Nanobody mutations against an Asgard GRAM domain-containing protein

Target, a GRAM domain-containing protein from the Asgard group: MVKKVFQKRISEIRDKFKGKNIIISLNSANFFGQDSYKSRQIRGNGVLVLTQEELYFEMWHPKKVLKIPTTTILKVEITKSFLRKSVFRKLLKVMFQNENGEEEAAAWWVSSLDKWIEELEKVKQ

Starting nanobody, numbered sequentially along its chain: EVQLVESGGGLVQAGGSLRLSCAASGFTLSSDATTWYRQAPGKEREWVAAIKSDGFTMYADSVKGRFTISRDNSKNTVYLQMNSLKPEDTAVYYCNVLLEDSSGLRRPYWGQGTQVTVSS

Structure prediction before any mutation:
């Protein structure tokens, strides 16, 4: 269940996609981190949205945005470990070329994981 | 052998236009997305525009409305038409493709780049 205190933030984030063709989204994706942050990881819940153009993630708080153009996705996989830590749940891991063209990965805990994998595989072509 | 060769760069006055080309050999461009990046002196490389295998196009906000990416499949070439050029567009422009290997991992391939210089 999404916390009531963040419902306004969720609405603000989703409003950015009004009129756009959303393929799949989740208001409460748990961001597990990304490689480039190393020891300065910021974790938290946020809105995860997939369109034909991008995989977009924005945290409820603090405001943190990760935009991954679908053309930069290198690999999509399920993993039980990220940043050398084991987890007891399956994570969505996306490997991509970052803004500088360098290899990077990010991971989330999401509901409907198999559907996320399926849709991401379709758009990365 | 996979190869990408950029051309069409040069010196141009602000407000002018250039068309960049990215010619591919060793693979078919229309099978995968092709992306333009640029790198200005002293700055990090920057994603600029992309065209997907199905022809869907995408642009960075800084170039939207001024740049147009296109593909000519008969020439195995991707173009970047750059209009209304500004001094801040000065950079080396690189084309990039991600080609899937036998393990399902996409591997990046880069051209050597072409210099664009926009004078005020």

All structures and binding changes here are computed predictions, not experimental observations.

Problem. With the starting nanobody as the reference, what does Leu105Lys in CDR3 do?

Solution. Predicted binding is stronger, and this mutant becomes the reference. Leucine rested against target Lys75. Lysine keeps that contact, reaches target Met95 and forms a salt bridge with target Glu103. A long chain with a positive tip probably suits this mixed surface, outweighing a lost hydrogen bond from binder Ser53 to target Gln125.

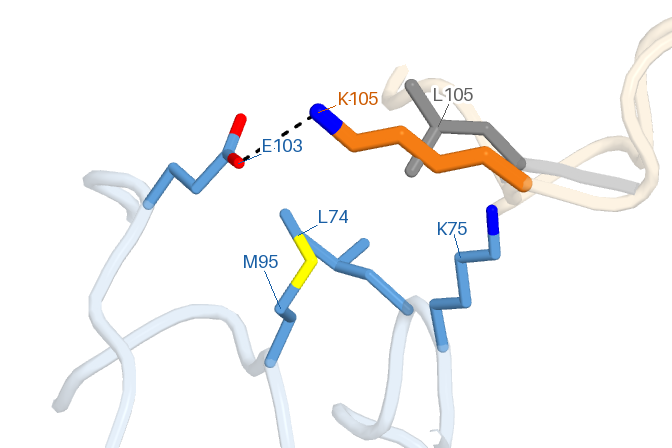
Leu105Lys, old side chain gray and new orange, with target Leu74, Lys75, Met95 and Glu103 in blue. Only one of the repeated predictions is pictured each time, with dashes for its possible hydrogen bonds; a bond that most other predictions lack is treated as absent in the text.

Problem. How does Lys52Gln in CDR2 fare?

Solution. Predicted affinity falls sharply. Binder Lys52 lies against target Thr71 and hydrogen-bonds to target Gln52, Thr70 and the Val123 backbone. With glutamine, the model finds no reliable binding arrangement, suggesting that a shorter, neutral side chain cannot sustain this network.

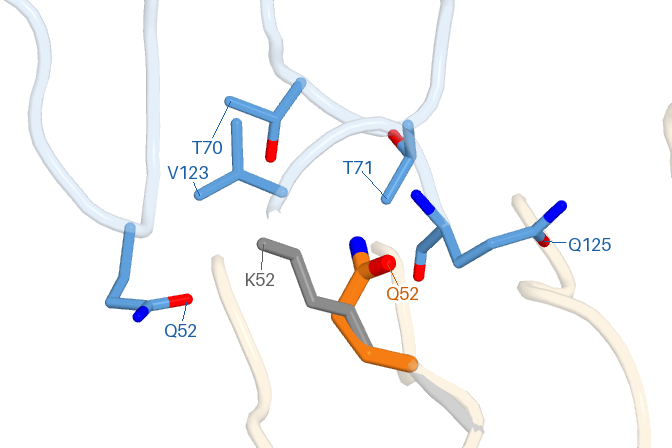
Lys52Gln overlaid on the reference pose, with target Gln52, Thr70, Thr71 and Val123.

Problem. What follows from Ser103Arg + Lys105Leu + Arg106Tyr, all in CDR3?

Solution. The mutant is far less likely to bind, by the model, and has no dependable pose. Binder Ser103 only grazed target Lys75, while binder Arg106 paired backbone to backbone with target Leu74. Leucine at 105 gives up the salt bridge, but the starting nanobody docked without it, so the other mutations probably contribute.

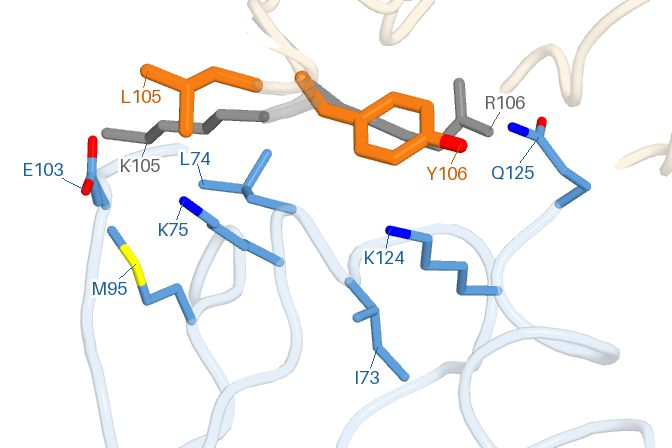
Arg106Tyr and Lys105Leu overlaid on the reference pose, with target Leu74, Lys75, Glu103 and Lys124.

Problem. Does Asp32Leu in CDR1 change anything?

Solution. Predicted binding is essentially unchanged, and the reference stays. Neither side chain makes lasting contact with the target, which may explain why trading a charge for a hydrocarbon matters so little.

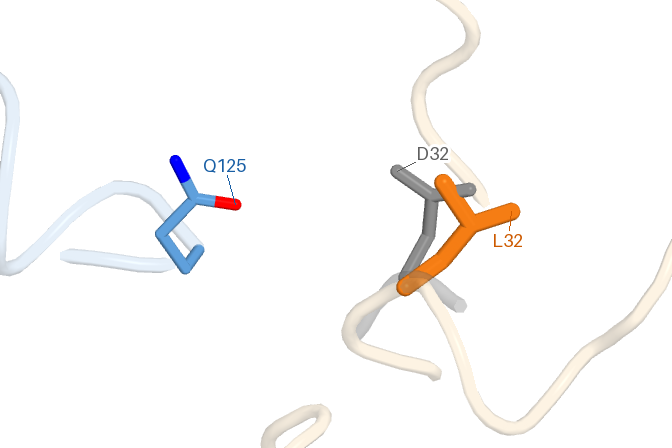
Asp32Leu with target Gln125.

Problem. What is the effect of Leu98Tyr + Lys105Val + Arg106Ser in CDR3?

Solution. The predicted effect is strongly negative, with no trustworthy complex. Binder Leu98 sat against target Thr72 and Leu74, where tyrosine may be too bulky. Valine cannot form the salt bridge at 105, and serine offers target Leu74 less surface than arginine. These possible costs cannot be separated.

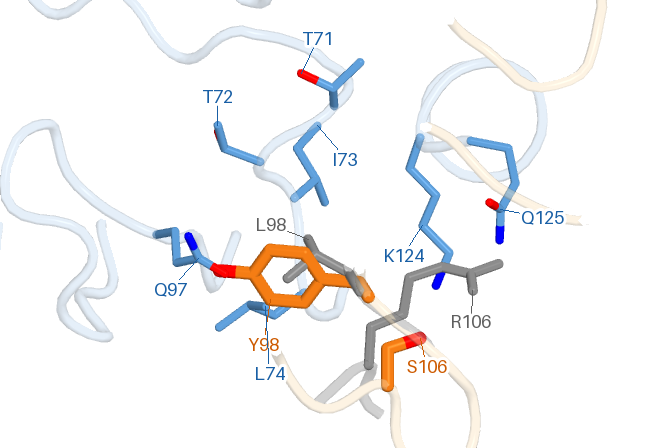
Leu98Tyr and Arg106Ser overlaid on the reference pose, with target Thr72, Leu74 and Gln97.

Problem. How does Asp32Asn + Lys52Glu + Ser103Phe, one mutation per CDR, compare?

Solution. Predicted binding is much weaker, and the nanobody's placement becomes uncertain. Binder positions 32 and 103 had little or no target contact. The likeliest culprit is glutamate at 52, which cannot donate lysine's hydrogen bonds to the target's backbone oxygens.

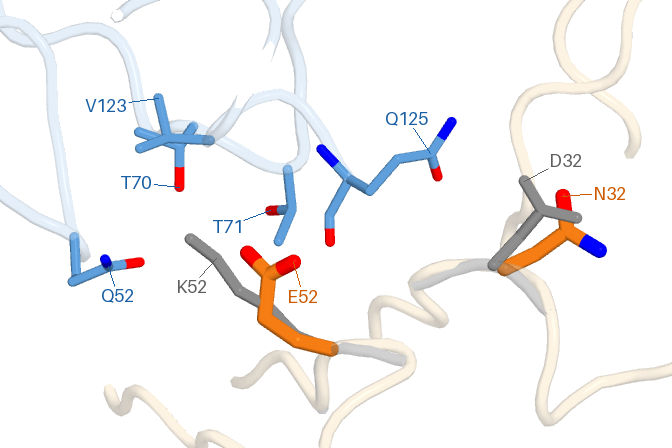
Lys52Glu and Asp32Asn overlaid on the reference pose, with target Gln52, Thr70 and Val123.

Problem. What happens with Thr35His + Lys52Arg + Arg106Thr, again spanning the three CDRs?

Solution. The modelled interface deteriorates markedly. Histidine turns a glancing contact into a hydrogen bond with the target Thr71 backbone. However, arginine at 52 keeps only the hydrogen bond to target Val123, losing those to target Gln52 and Thr70, and threonine at 106 loses the backbone pairing with target Leu74. These losses probably outweigh the gains, hinting that positive charge alone is insufficient at 52.

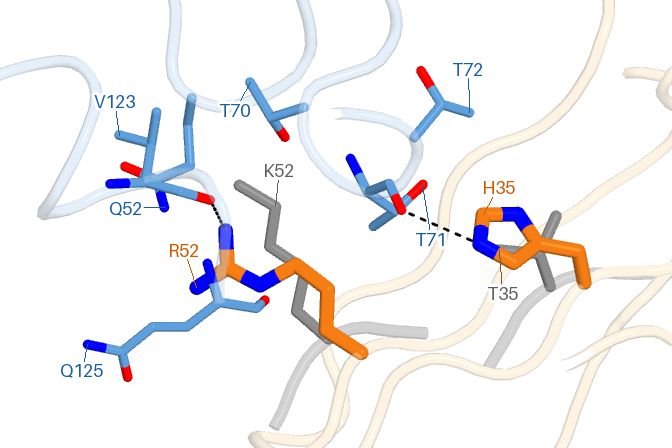
Lys52Arg and Thr35His with target Gln52, Thr70, Thr71 and Val123.

Problem. Where does Lys52Tyr + Phe56Leu + Arg106Pro, in CDR2 and CDR3, leave the design?

Solution. Predicted affinity drops steeply, and no convincing pose emerges. Tyrosine removes the charged donor at 52, and proline lacks a backbone NH for pairing with target Leu74. Either could be damaging, so little can be inferred about leucine, which replaces a ring lying against target Gln52 and Glu53.

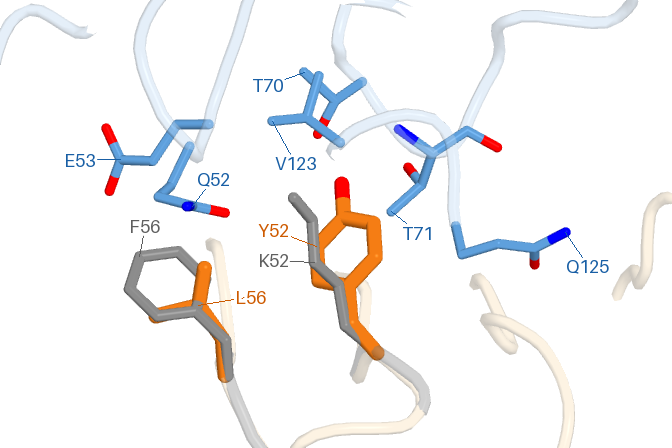
Lys52Tyr and Phe56Leu overlaid on the reference pose, with target Gln52, Glu53 and Thr70.

Problem. What does Ser53Lys + Phe56Leu + Arg106Lys do in those same two loops?

Solution. The modelled interface improves, and all three mutations enter the reference. Binder Lys53 only brushes target Gln125, as serine did, and Leu56 preserves phenylalanine's contacts. Arginine at 106 held its charge close to target Lys124, whereas lysine lies against that residue and hydrogen-bonds to its backbone, still pairing with target Leu74. Binder framework residues Arg45 and Trp47 gain backbone hydrogen bonds to target Asn100 and Glu99, although binder Lys52 loses its bond to target Val123. Eased repulsion may help, but no mutation is tested alone.

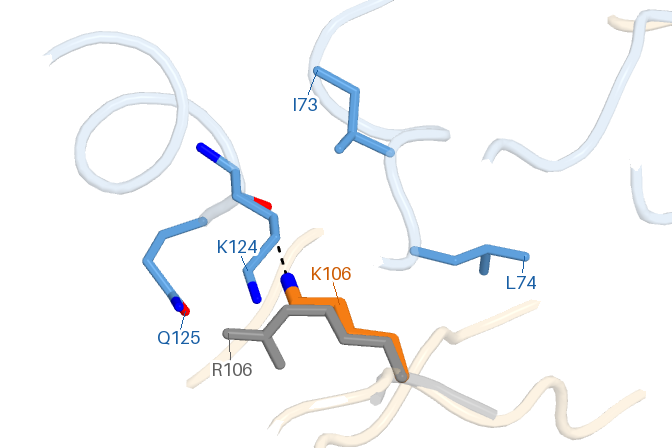
Arg106Lys with target Ile73, Leu74, Lys124 and Gln125.

Problem. Does Ala50Gly in CDR2 matter?

Solution. Predicted affinity holds about level, so the reference keeps alanine. Removing the methyl group loosens contact with target Thr71. Small shifts may compensate: binder Tyr37 meets target Glu99 and Asn100, and binder Lys52 regains its bond to target Val123.

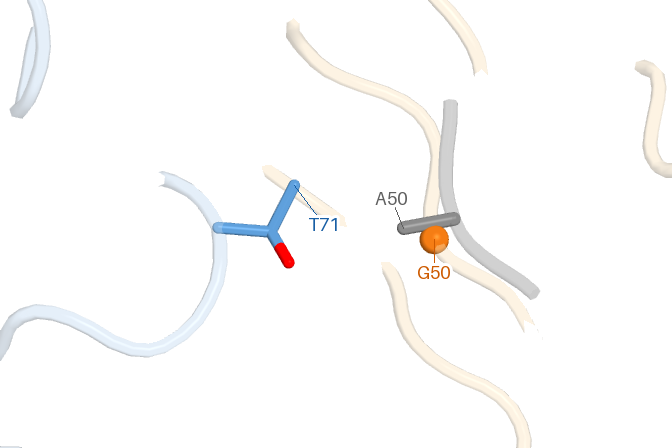
Ala50Gly with target Thr71.

Problem. How does Leu98Pro + Leu99Ile in CDR3 perform?

Solution. The predicted effect is positive, making this the new reference. Proline keeps leucine's contact with target Leu74 but leaves target Thr72, while binder position 99 stays off the interface. Binder Pro108 now meets target Leu74, and binder Lys105 touches target Met95. The pair may settle the loop into a better shape, since proline restricts backbone motion.

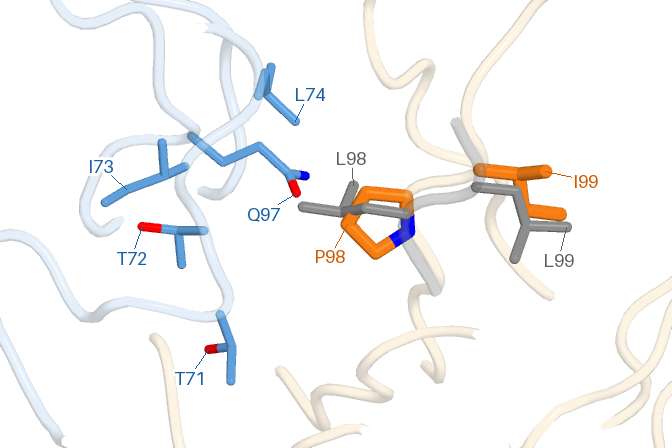
Leu98Pro and Leu99Ile with target Thr72, Leu74 and Gln97.

Problem. What comes of Asp32Leu + Leu56Val + Pro98Trp, spread over the three CDRs?

Solution. Predicted binding is far weaker. Leucine at 32 again makes no steady contact. Tryptophan adds a hydrogen bond to target Gln97, but the shorter valine loses target Gln52 and Glu53, and binder Lys105 slips off target Lys75 and Met95. Lost reach at 56 and a loop displaced by bulk at 98 are both plausible causes.

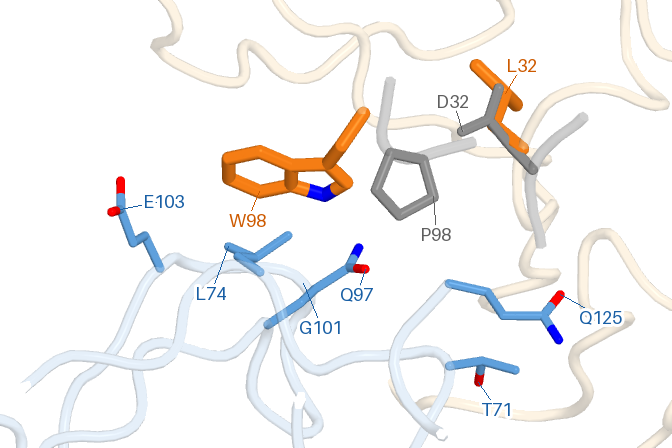
Pro98Trp and Asp32Leu with target Leu74, Gln97 and Gln125.

Problem. How does Ile51Leu + Leu56Tyr + Lys106Pro, in CDR2 and CDR3, fare?

Solution. This mutant is less likely to bind, by the model. Binder position 51 stays out of contact, and tyrosine adds a hydrogen bond to target Glu53. Proline, however, loses the hydrogen bonds to target Leu74 and Lys124. That probably costs more than is gained, even with a new salt bridge from binder Arg107 to target Glu103.

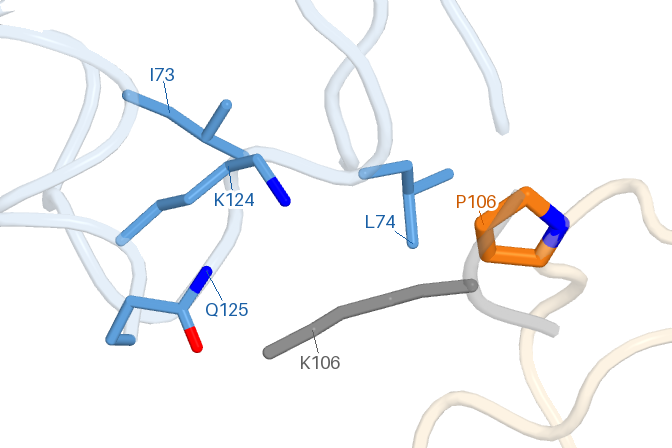
Lys106Pro with target Ile73, Leu74 and Lys124.

Problem. What does Asn96Phe + Pro98Tyr + Gly104Asn do in CDR3?

Solution. Predicted affinity falls a long way, and the model cannot place the nanobody with confidence. Phenylalanine cannot make asparagine's hydrogen bond to target Gln97, and binder Gly104 had only skimmed target Lys124. Every mutant with an aromatic ring at 98 has fared badly, suggesting crowding near target Leu74, though each carries other mutations.

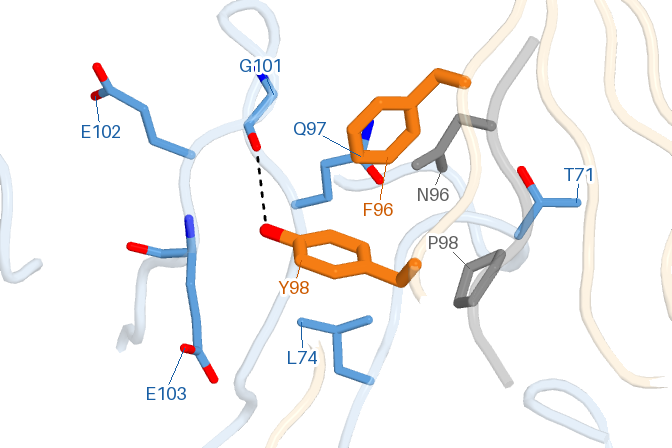
Pro98Tyr and Asn96Phe with target Leu74, Gln97 and Glu103.

Problem. What about Arg107Lys in CDR3?

Solution. The predicted effect is neutral, and arginine stays. The charge is conserved and neither residue touches the target consistently, so there is apparently little to gain or lose.

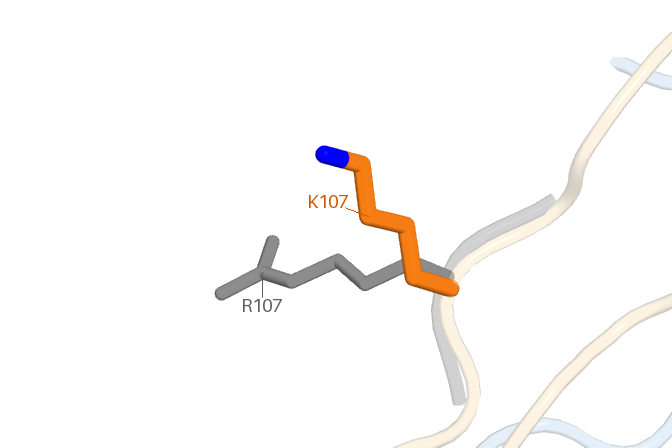
Arg107Lys, with no target residue near enough to be drawn.

Problem. How does Asn96Ser + Gly104Ser + Lys105Tyr in CDR3 compare?

Solution. Predicted binding is about as strong as before, and the reference stands. Binder Ser96 keeps the hydrogen bond to target Gln97, and binder Ser104 adds a backbone-mediated one to target Lys124. Tyrosine lies against target Leu74 and Lys75 and replaces the salt bridge to target Glu103 with a hydrogen bond. In this combination, a neutral donor seems able to stand in for lysine.

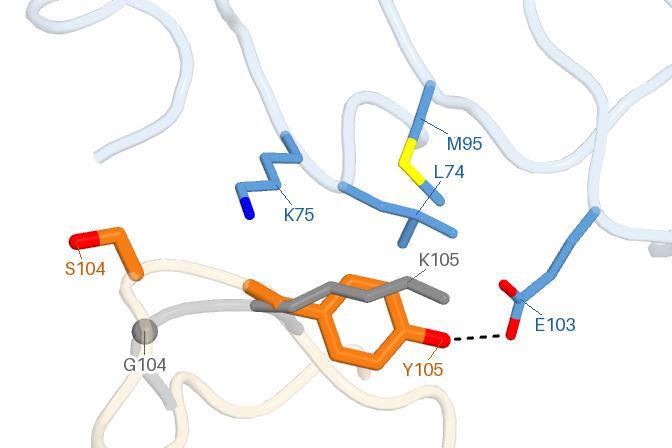
Lys105Tyr and Gly104Ser with target Leu74, Lys75, Met95 and Glu103.

Problem. What does Leu56Gly in CDR2 do?

Solution. The modelled interface deteriorates. Glycine has no side chain to rest against target Gln52 and Glu53, and binder Lys52 also loses its hydrogen bonds to target Gln52. Leucine thus appears both to supply contact and to support the neighbouring network.

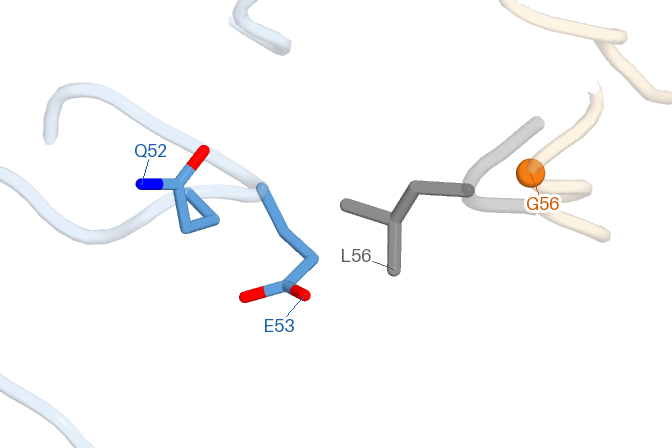
Leu56Gly with target Gln52 and Glu53.

Problem. What results from Leu29Phe + Asp32Tyr + Glu100Asp, in CDR1 and CDR3?

Solution. Predicted affinity rises, and the mutant becomes the reference. None of these positions holds a steady target contact before or after. Binder Lys105 gains contact with target Leu74 and binder Pro108 with target Glu103, while binder Lys106 loses its hydrogen bond to target Lys124. The contacts do not clearly explain the gain, which may reflect loop shape.

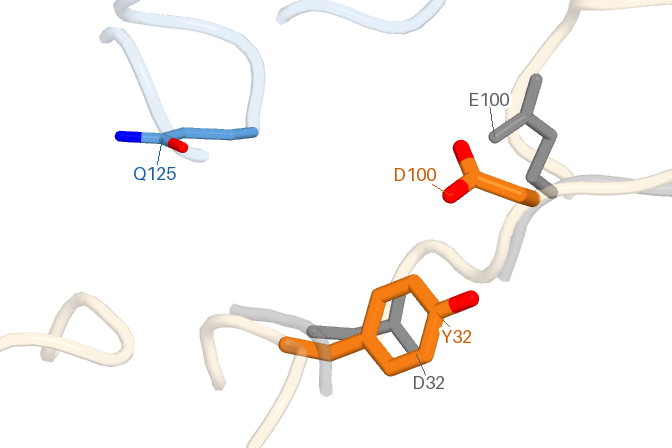
Glu100Asp and Asp32Tyr with target Gln125.

This last reference is the best design overall, with a confidently modelled interface and much stronger predicted binding than the start. It carries Leu29Phe + Asp32Tyr + Ser53Lys + Phe56Leu + Leu98Pro + Leu99Ile + Glu100Asp + Leu105Lys + Arg106Lys.

Final sequence: EVQLVESGGGLVQAGGSLRLSCAASGFTFSSYATTWYRQAPGKEREWVAAIKKDGLTMYADSVKGRFTISRDNSKNTVYLQMNSLKPEDTAVYYCNVPIDDSSGKKRPYWGQGTQVTVSS

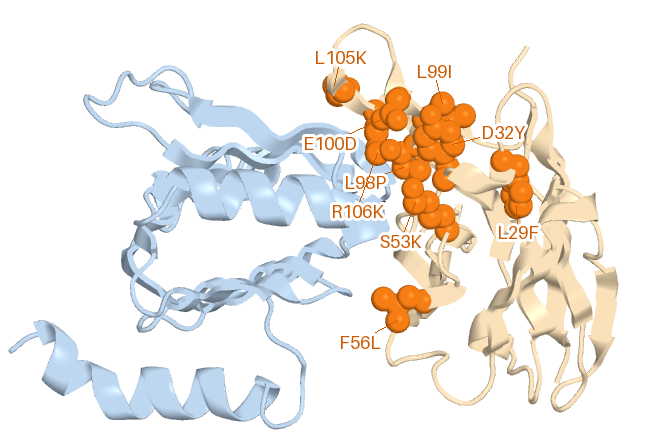
The final complex, target pale blue and binder pale orange, with side chains that differ from the start as orange spheres.

In CDR2, the predictions favor lysine at binder position 52, hydrogen-bonding to target Gln52 and Thr70, and a side chain at 56 large enough to reach target Gln52 and Glu53, such as leucine or phenylalanine. In CDR3, they favor a hydrogen-bonding residue at 96 for target Gln97, compact proline at 98 against target Leu74, a long donor such as lysine at 105 for target Glu103, and lysine at 106, pairing its backbone with target Leu74. Binder framework residues Tyr37, Glu44, Arg45, Trp47 and Trp110, never mutated here, hold the target's Glu99 to Gly101 stretch.

The predictions argue against replacing binder Lys52 or shrinking 56 to glycine. On the weaker evidence of combined mutations, they also disfavor valine at 56, aromatic rings at 98, and proline or short polar residues at 106.